Shaping a nanobody against a galectin

A tryptophan stands out at this site on the target, a galectin, where it sits in a loop beside strands rich in histidine, asparagine and arginine. Galectins are a family of sugar-binding proteins. The binder is a nanobody with three recognition loops, CDR1, CDR2 and CDR3. Every structure here is predicted, and every binding outcome is computed from those structures rather than measured.

Target sequence: AVPFSGTIQGGLQDGFQITVNGAVLSSSGTTQTVIHTVQSASGQMFSQTPAIPPMMYPHPAYPMPFITTIPGGLYPSKSIILSGTVLPSAQRFHINLCSGSHIAFHMNPRFDENAVVRNTQINNSWGSEERSLPRKMPFVRGQSFSVWILCEAHCLKVAVDGQHVFEYYHRLRNLPTINKLEVGGDIQLTHVQT

Starting nanobody: QVQLQESGGGLVQAGGSLRLSCAASGRVLSIYPMGWFRQAPGKEREFVAAVSRDGGSTYYADSVKGRFTISRDNAKNTVFLQMNSLKPEDTAVYYCAGEVYGSNNYREKDVDYWGKGTQVTVSS

Here is the predicted structure of the unmutated complex.
């Protein structure tokens, strides 16, 4: 979604690169793709520069399933960002935002059904599935992805690779209690920002 | 990525008890419903029991209700099936099952991870 904001996990470091993929619309309607890379300046005269320059490592793959806390839970303007790669033979993966034992938001790309299923589980019972998409399946086996989840007062807005995919109206509305992220299934997860 | 391994099967006389265990290697199972299925010779695999991801809800096939108890220990990444008052009809290979993508039904087709199975034989 545009505009968006994000936190650089660990801050800027020497050799760190940020790649932003998107499309820029011109006044004539022409679309231009812009790749923007931002690097930090190397060692300042007054900074605590390490004796050996820090290497910028690829973020190691997270253990799967991955479970972490969302400090403060959800609130309007809160963003959650996930990046990873879909496994070559993937069948399904999911992203859960949870309130205690309830799943406030379940997002479940299913390659075997060519669908992205969304639902909520309250007291271990699933509600009604939502499946509508404006375009084809945004995830591709073997391909890297970026998911942005933006919390607004009435809904979550979800973008994949910078392109809006769907809204999901809150079914559990006590947003600050939605404070746990779970990610599982057939992906390699390489970046999580809560 | 999840590999399930059952243990605890064997031969037991009718009226006896067995406790099956299902351990997962390498991965946390706390976000998945888990269950047990069984397959008797010449029959289709059938549902036995299921437990919700948090352990708070359990479900049983009518044929085992009151005799079998499913439980889970998420800290140890393990699911258990306590089988009491065993009957010869309970003779089967028992499979641990993980349902990665939840539904309100405990169907074989919704199972994404299967164990290798453990034999339970109940003699009369």
């Amino acid at each position: 979604a545009v505009p968006f904001s994000g936190t650089i996990q660990g801050g800027l470091q020497d050799g760190f690169q940020i790649t932003v993929n998107g499309a820029v619309l011109s006044s004539s309607g022409t679309t231009q793709t812009v790749i923007h890379t931002v690097q930090s300046a190397s060692g300042q005269m007054f900074s605590q520069t390490p004796a050996i320059p820090p290497m910028m490592y690829p973020h190691p793959a997270y253990p799967m399933p991955f479970i972490t806390t969302i400090p403060g839970g959800l609130y309007p303007s809160k963003s959650i960002i996930l990046s990873g790669t879909v496994l070559p033979s993937a069948q399904r993966f999911h992203i859960n935002l949870c309130s205690g034992s309830h799943i406030a938001f379940h997002m479940n790309p299913r390659f075997d059904e060519n669908a992205v299923v969304r639902n909520t589980q309250i007291n271990n019972s699933w509600g009604s599935e939502e499946r509508s998409l404006p375009r084809k399946m945004p995830f591709v086996r073997g391909q890297s992805f970026s998911v942005w989840i933006l919390c607004e007062a009435h809904c979550l807005k979800v973008a994949v690779d910078g392109q809006h995919v769907f809204e999901y109206y809150h079914r559990l509305r006590n947003l600050p209690t939605i404070n746990k992220l779970e990610v599982g299934g057939d992906i390699q997860l390489t970046h999580v920002q809560t | 990525q999840v590999q399930l391994q059952e243990s605890g099967g064997g031969l037991v006389q009718a009226g006896g008890s067995l406790r099956l265990s299902c351990a997962a290697s390498g991965r946390v199972l706390s976000i998945y419903p888990m269950g047990w299925f069984r397959q008797a010779p010449g029959k289709e695999r059938e549902f036995v029991a299921a437990v919700s991801r948090d352990g708070g809800s359990t479900y049983y096939a009518d044929s085992v209700k009151g005799r079998f108890t499913i439980s889970r220990d998420n800290a140890k990444n393990t699911v258990f099936l306590q089988m009491n008052s065993l009957k010869p009809e309970d003779t089967a290979v028992y499979y641990c099952a993980g349902e990665v993508y939840g539904s309100n039904n405990y169907r074989e087709k919704d199972v994404d991870y299967w164990g290798k199975g453990t034999q339970v034989t109940v003699s009369s």

Numbering runs sequentially along each chain, with no antibody scheme. Each variant is built on and compared with the baseline, the best design so far.

Does S103M make the nanobody a weaker binder, given that its S103, in CDR3, only grazes the target's W126? Yes, it is predicted to be far weaker. The variant has no reliable pose, so its contacts cannot be read. Methionine may be too long for this spot, though so slight an original contact explains little.

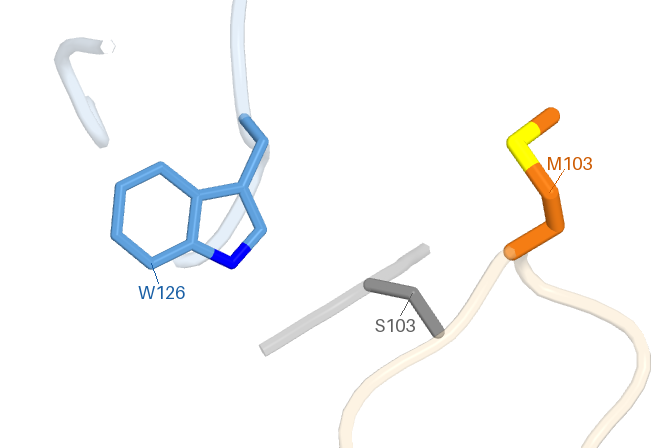
S103M near the target's W126, with the variant laid onto the baseline's pose and the old side chain in gray, the new one in orange and the target in blue. In every panel, a dashed line is a polar contact in that particular model; the description keeps to bonds found in a majority of the models.

The binder's I31, in CDR1, rests against the target's P65, I67 and E182. Is the I31T variant better, worse or the same? Much worse, by prediction, and the model cannot place it with confidence. Threonine is smaller and more polar than isoleucine, so it probably makes a poor cover for the greasy proline and isoleucine opposite.

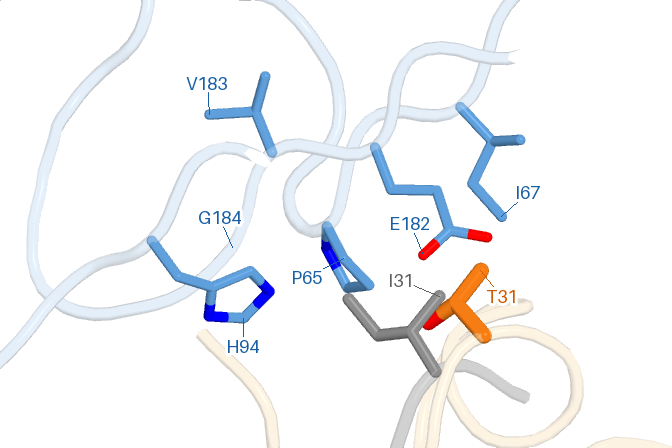
I31T with the target's P65, I67, H94 and E182.

What happens to binding with V28E and S52Q? The binder's V28, in CDR1, touches the target's P65, and its S52, in CDR2, lies against the target's N124. Predicted binding decreases, and no dependable pose emerges. A charge beside proline could be costly, as could a longer side chain where serine fits, but the pair does not separate these possibilities.

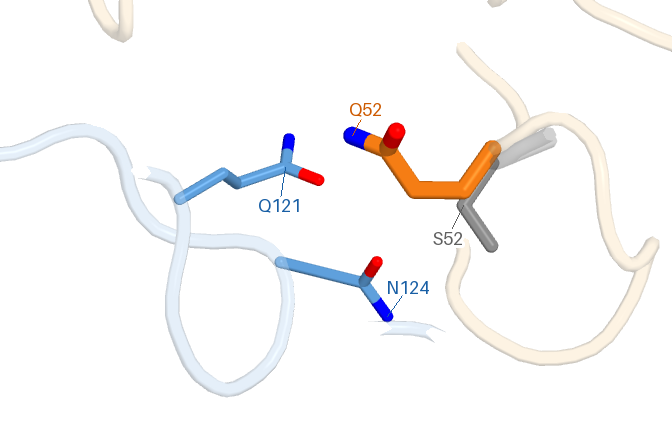
S52Q with the target's Q121 and N124.

Do Y32R and S103I weaken binding? The binder's Y32, in CDR1, leans on the target's H94, while its S103 brushes the target's W126. Yes, the computed loss is large, and the pose is uncertain. Arginine replaces an aromatic ring with a flexible, charged chain. Isoleucine, like methionine before it, adds greasy bulk at binder position 103, so either swap could be responsible.

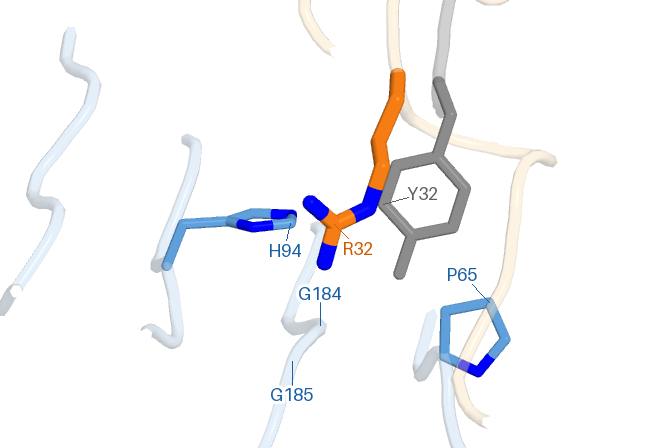
Y32R with the target's P65, H94, G184 and G185.

The binder's E99, in CDR3, makes no lasting contact with the target. Does E99S come out better, worse or the same? Far better in the prediction, and it becomes the baseline. Serine makes no lasting contact either, but others appear: the binder's Q1 hydrogen-bonds to the backbone of the target's G185, its D54 hydrogen-bonds to the target's N124, and its Y101 settles against the target's H106. The effect looks indirect, perhaps because a small, neutral residue lets CDR3 sit more comfortably.

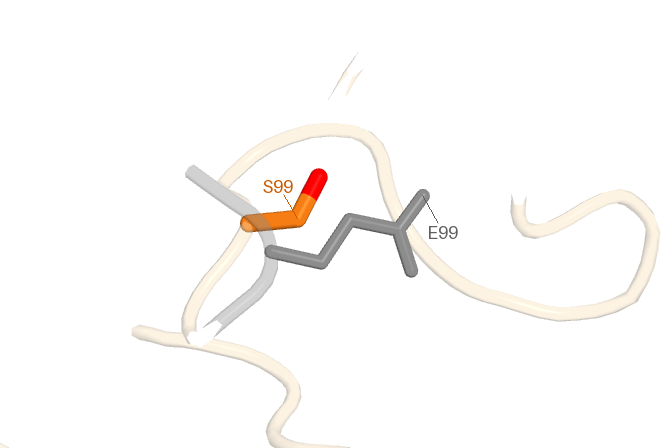
E99S, with no target residue near enough to be drawn.

In CDR2, the binder's R53 lies on the target's I103 and forms a salt bridge with E182, close to the like-charged K180. The binder's S57 touches and hydrogen-bonds to the target's N124. What do R53Y and S57T do to binding? Expected binding falls sharply, with no trustworthy pose. Tyrosine cannot keep the salt bridge, which is a plausible cause, although threonine's extra methyl group might also crowd the asparagine.

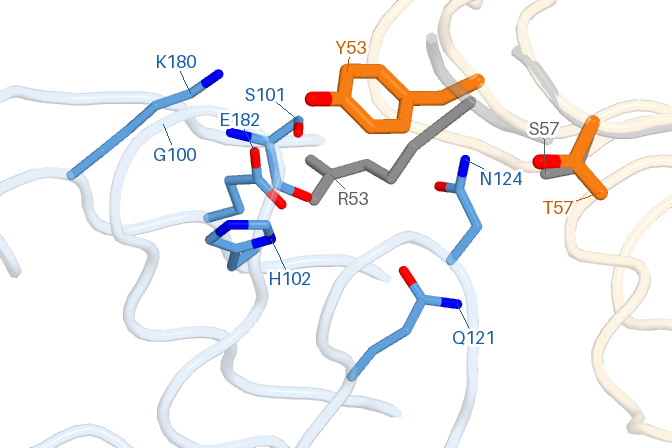
R53Y and S57T near the target's S101, N124, K180 and E182, with the variant laid onto the baseline's pose.

Does I31W weaken binding, by putting tryptophan where the binder's isoleucine meets the target's P65, I67 and E182? Yes, the prediction is far weaker, and the model finds no convincing placement. Tryptophan is hydrophobic but much larger, which suggests that shape matters here as well as greasiness.

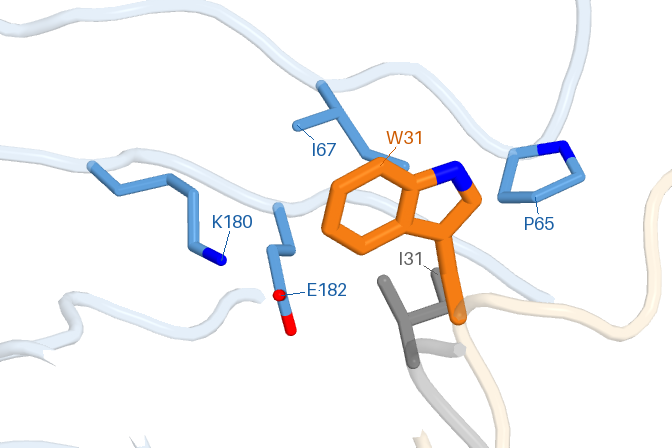
I31W with the target's P65, I67, K180 and E182.

Is I31T better, worse or the same now that the baseline carries E99S? The isoleucine it replaces is the binder's contact with the target's P65, I67 and E182. The predicted result is again much worse, without a reliable pose. With both a smaller polar residue and a larger aromatic one faring badly, this patch seems to suit a medium-sized aliphatic side chain.

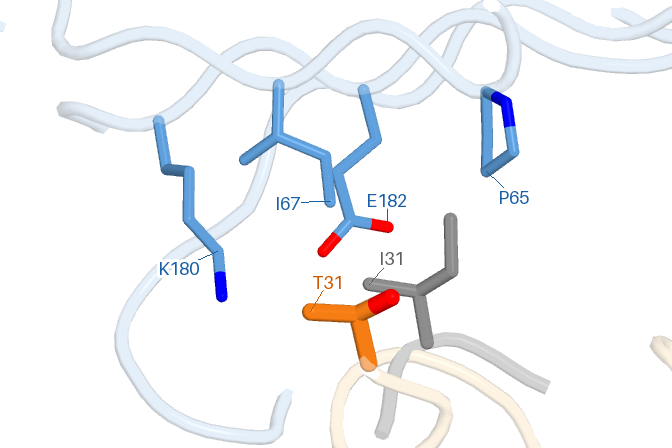
I31T on the E99S baseline, with the target's P65, I67, K180 and E182.

What happens with R107L and D112W, both in CDR3? The binder's R107 forms a salt bridge with the target's E113 near the positive R110, and the binder's D112 skims the target's R92. Modelled binding decreases. Leucine holds no steady contact, and tryptophan only brushes the target's R92, G185 and D186. The hydrogen bonds from the binder's Q1 to the target's G185 and from its K109 backbone to the target's R92 also go. The variant probably gives up useful polar contacts for little packing in return.

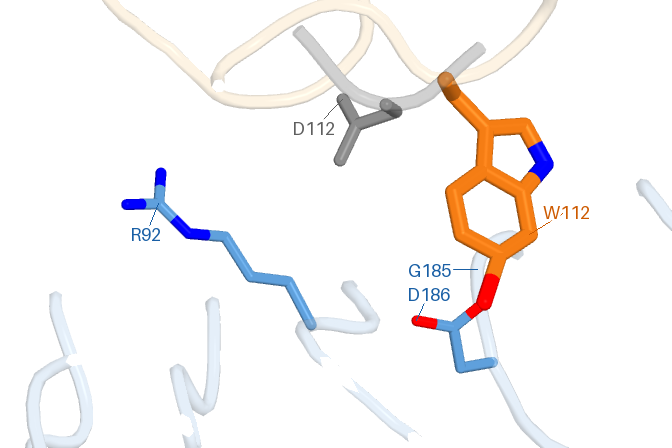
D112W with the target's R92, G185 and D186.

The binder's D54 hydrogen-bonds to the target's N124, and its D110, in CDR3, forms a salt bridge with the target's R92 while lying near the negative E113. Do D54R and D110S make a weaker binder? Yes, far weaker as computed, and the pose is unresolved. One swap reverses a charge and lengthens the side chain, and the other removes a salt bridge partner. Either could explain the drop.

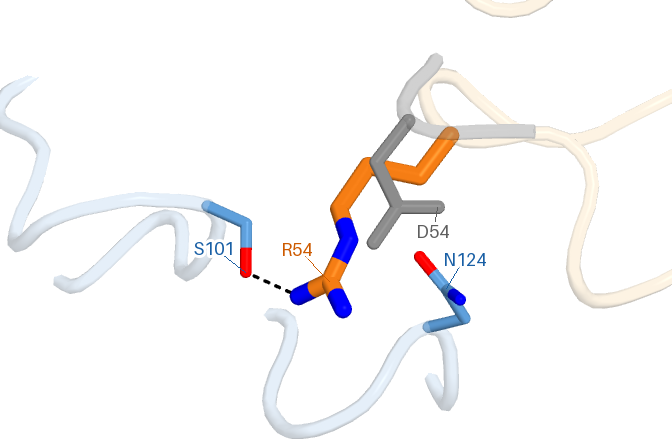
D54R with the target's S101 and N124.

Is a variant with Y101G and K109R, both in CDR3, better, worse or the same? The binder's Y101 lies against the target's H106, W126 and E129, hydrogen-bonds to N119 and E129, and bonds through its backbone to W126. The binder's K109 has a salt bridge with the target's E113 and a backbone hydrogen bond to R92. The pair is predicted to be better and becomes the baseline. Glycine retains only the backbone bond. Arginine keeps the lysine's interactions and also packs against the target's E113, though it nears the like-charged R92. Its broad, flat tip may suit the glutamate, but neither swap can be credited alone.

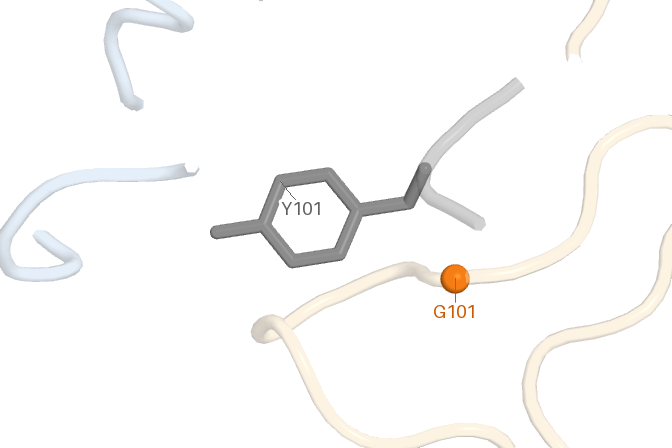
Y101G, with the earlier binder laid onto the variant's pose and no target residue near enough to be drawn.

What happens to binding with G56D and G101Y? The binder's G56, in CDR2, has no steady contact, and its G101 makes just the backbone bond to the target's W126. Predicted binding goes down. The aspartate grazes the target's N124. The tyrosine sits differently from before, against the target's H94, I103, H106 and W126, with a hydrogen bond to N96. The binder's Q1 loses its bond to the target's G185. The shifted ring may be a poorer fit, or CDR2 may need glycine's flexibility.

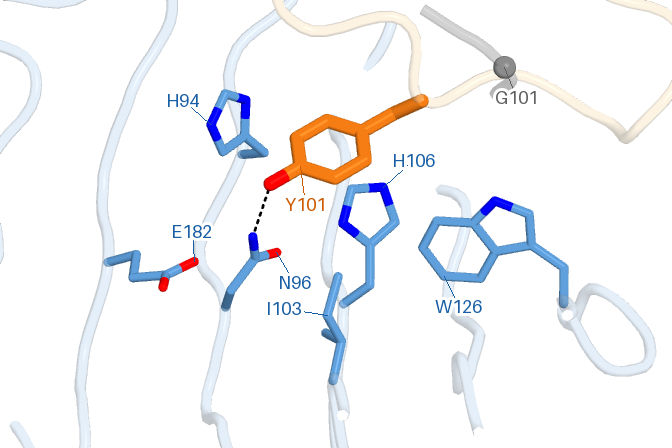
G101Y with the target's H94, N96, I103, H106 and W126, with the earlier binder laid onto the variant's pose.

Does G101Y weaken binding when paired with P33A? The binder's P33, in CDR1, has no lasting target contact, and its G101 offers only that backbone bond to the target's W126. No, this variant is predicted to be stronger, and it becomes the baseline. Alanine stays out of contact, while tyrosine packs against the target's H106, R110, W126 and E129, hydrogen-bonds to N119 and E129, and keeps the backbone bond. The binder's V28 gains the target's I67, and its V100 gains the target's H94 and H106. In exchange, the binder's Y32 loses a hydrogen bond to the target's H94, and its N104 leaves the target's W126. Removing proline may let the loops resettle, so the ring's value seems to depend on its surroundings.

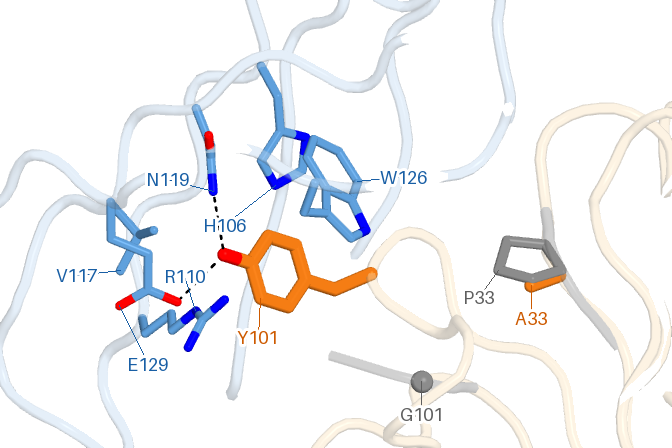
G101Y and P33A with the target's H106, R110, N119, W126 and E129, with the earlier binder laid onto the variant's pose.

Are Y101G and R107S together better, worse or the same? The binder's Y101 is nestled among the target's H106, R110, W126 and E129, and its R107 pairs with the target's E113. Worse, according to the model. Glycine makes only glancing contacts and serine no steady ones. The binder's G102 backbone finds the target's N119 and its N104 returns to the target's W126, but its R109 loses a salt bridge to the target's D112 and its packing on E113. Since glycine here appeared in an earlier improvement, the lost charge pairs may matter at least as much as the ring.

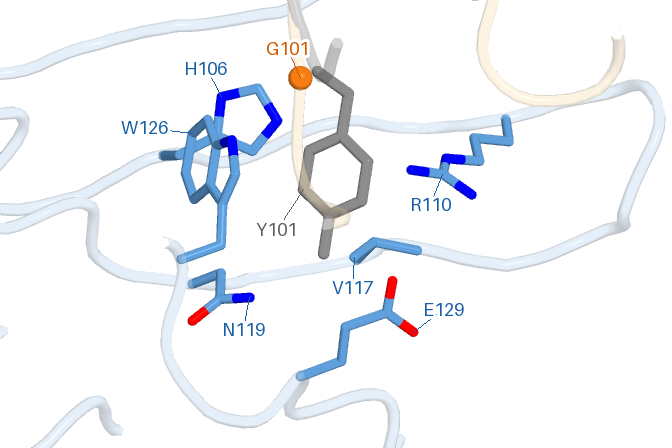
Y101G with the target's H106, R110, V117, N119, W126 and E129.

What do D54E and Y101I do to binding? The binder's D54 touches the target's S101 and hydrogen-bonds to N124, while its Y101 packs around the target's W126 and hydrogen-bonds to N119 and E129. Computed binding decreases. Glutamate keeps the contact with the target's S101, but both it and the binder's S52 now lack a hydrogen bond to the target's N124. Isoleucine still meets the target's H106 and W126 and keeps the backbone bond, yet has no hydroxyl for N119 and E129. Lost hydrogen bonds in either loop are a likely cause.

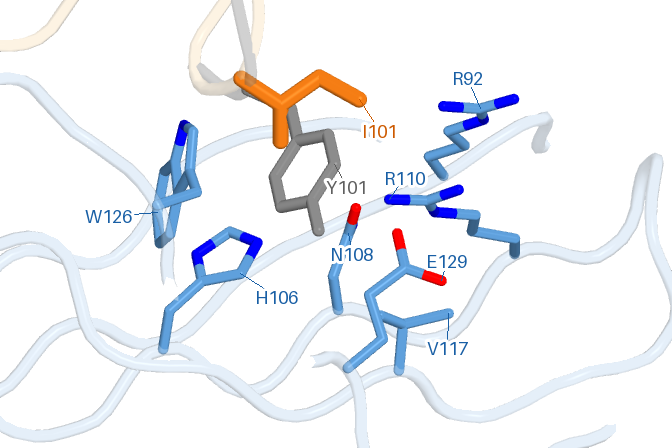
Y101I with the target's H106, R110, W126 and E129.

Do V28T and S103G weaken binding, with the binder's V28 resting on the target's I67 and its S103 just reaching the target's W126? No, predicted binding is about unchanged, and the baseline stays. Threonine packs against the target's P65 instead, and glycine has no steady contact. The binder's G102 gains a backbone hydrogen bond to the target's W126, while its R109 loses the salt bridge to the target's D112 and its packing on E113. Threonine is close to valine in shape and glycine adds no bulk, which may be why the pair is tolerated.

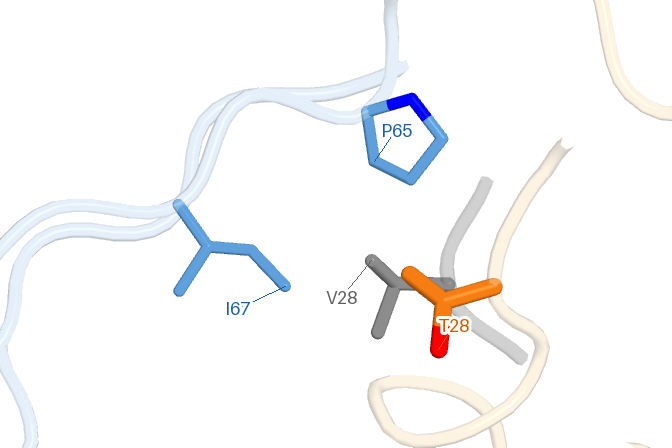
V28T with the target's P65 and I67.

The best design overall carries P33A, E99S and K109R, with the binder's Y101 restored. It is predicted to bind far better than the start, with a confidently modelled interface.

Final nanobody: QVQLQESGGGLVQAGGSLRLSCAASGRVLSIYAMGWFRQAPGKEREFVAAVSRDGGSTYYADSVKGRFTISRDNAKNTVFLQMNSLKPEDTAVYYCAGSVYGSNNYRERDVDYWGKGTQVTVSS

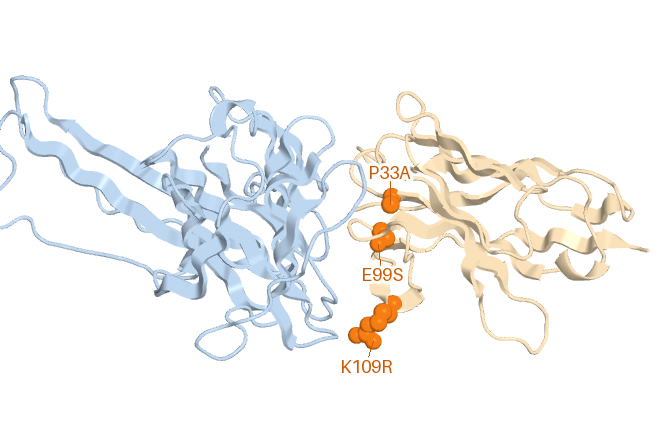
The whole final complex, with the target in pale blue, the binder in pale orange and the side chains that differ from the start as orange spheres.

For this target, the predictions favor a medium-sized aliphatic residue at binder position 31, where isoleucine covers the target's P65 and I67 and both threonine and tryptophan fare badly. In CDR2, they favor keeping the binder's R53 opposite the target's E182, and the short polar S52, D54 and S57 around the target's N124. In CDR3, they favor the binder's R107 and R109 facing the target's acidic D112 and E113 loop, and its D110 facing the target's R92. Tyrosine at binder position 101 fits best when it lies by the target's H106 and W126 and reaches N119 and E129, though it does not help in every setting. These CDR2 and CDR3 preferences rest on paired swaps and are less certain.

Away from direct contact, the predictions favor serine over glutamate at binder position 99, the clearest single gain, and more tentatively alanine at 33. They argue against greasy bulk at binder position 103, longer side chains beside the target's N124, and giving up the salt bridges.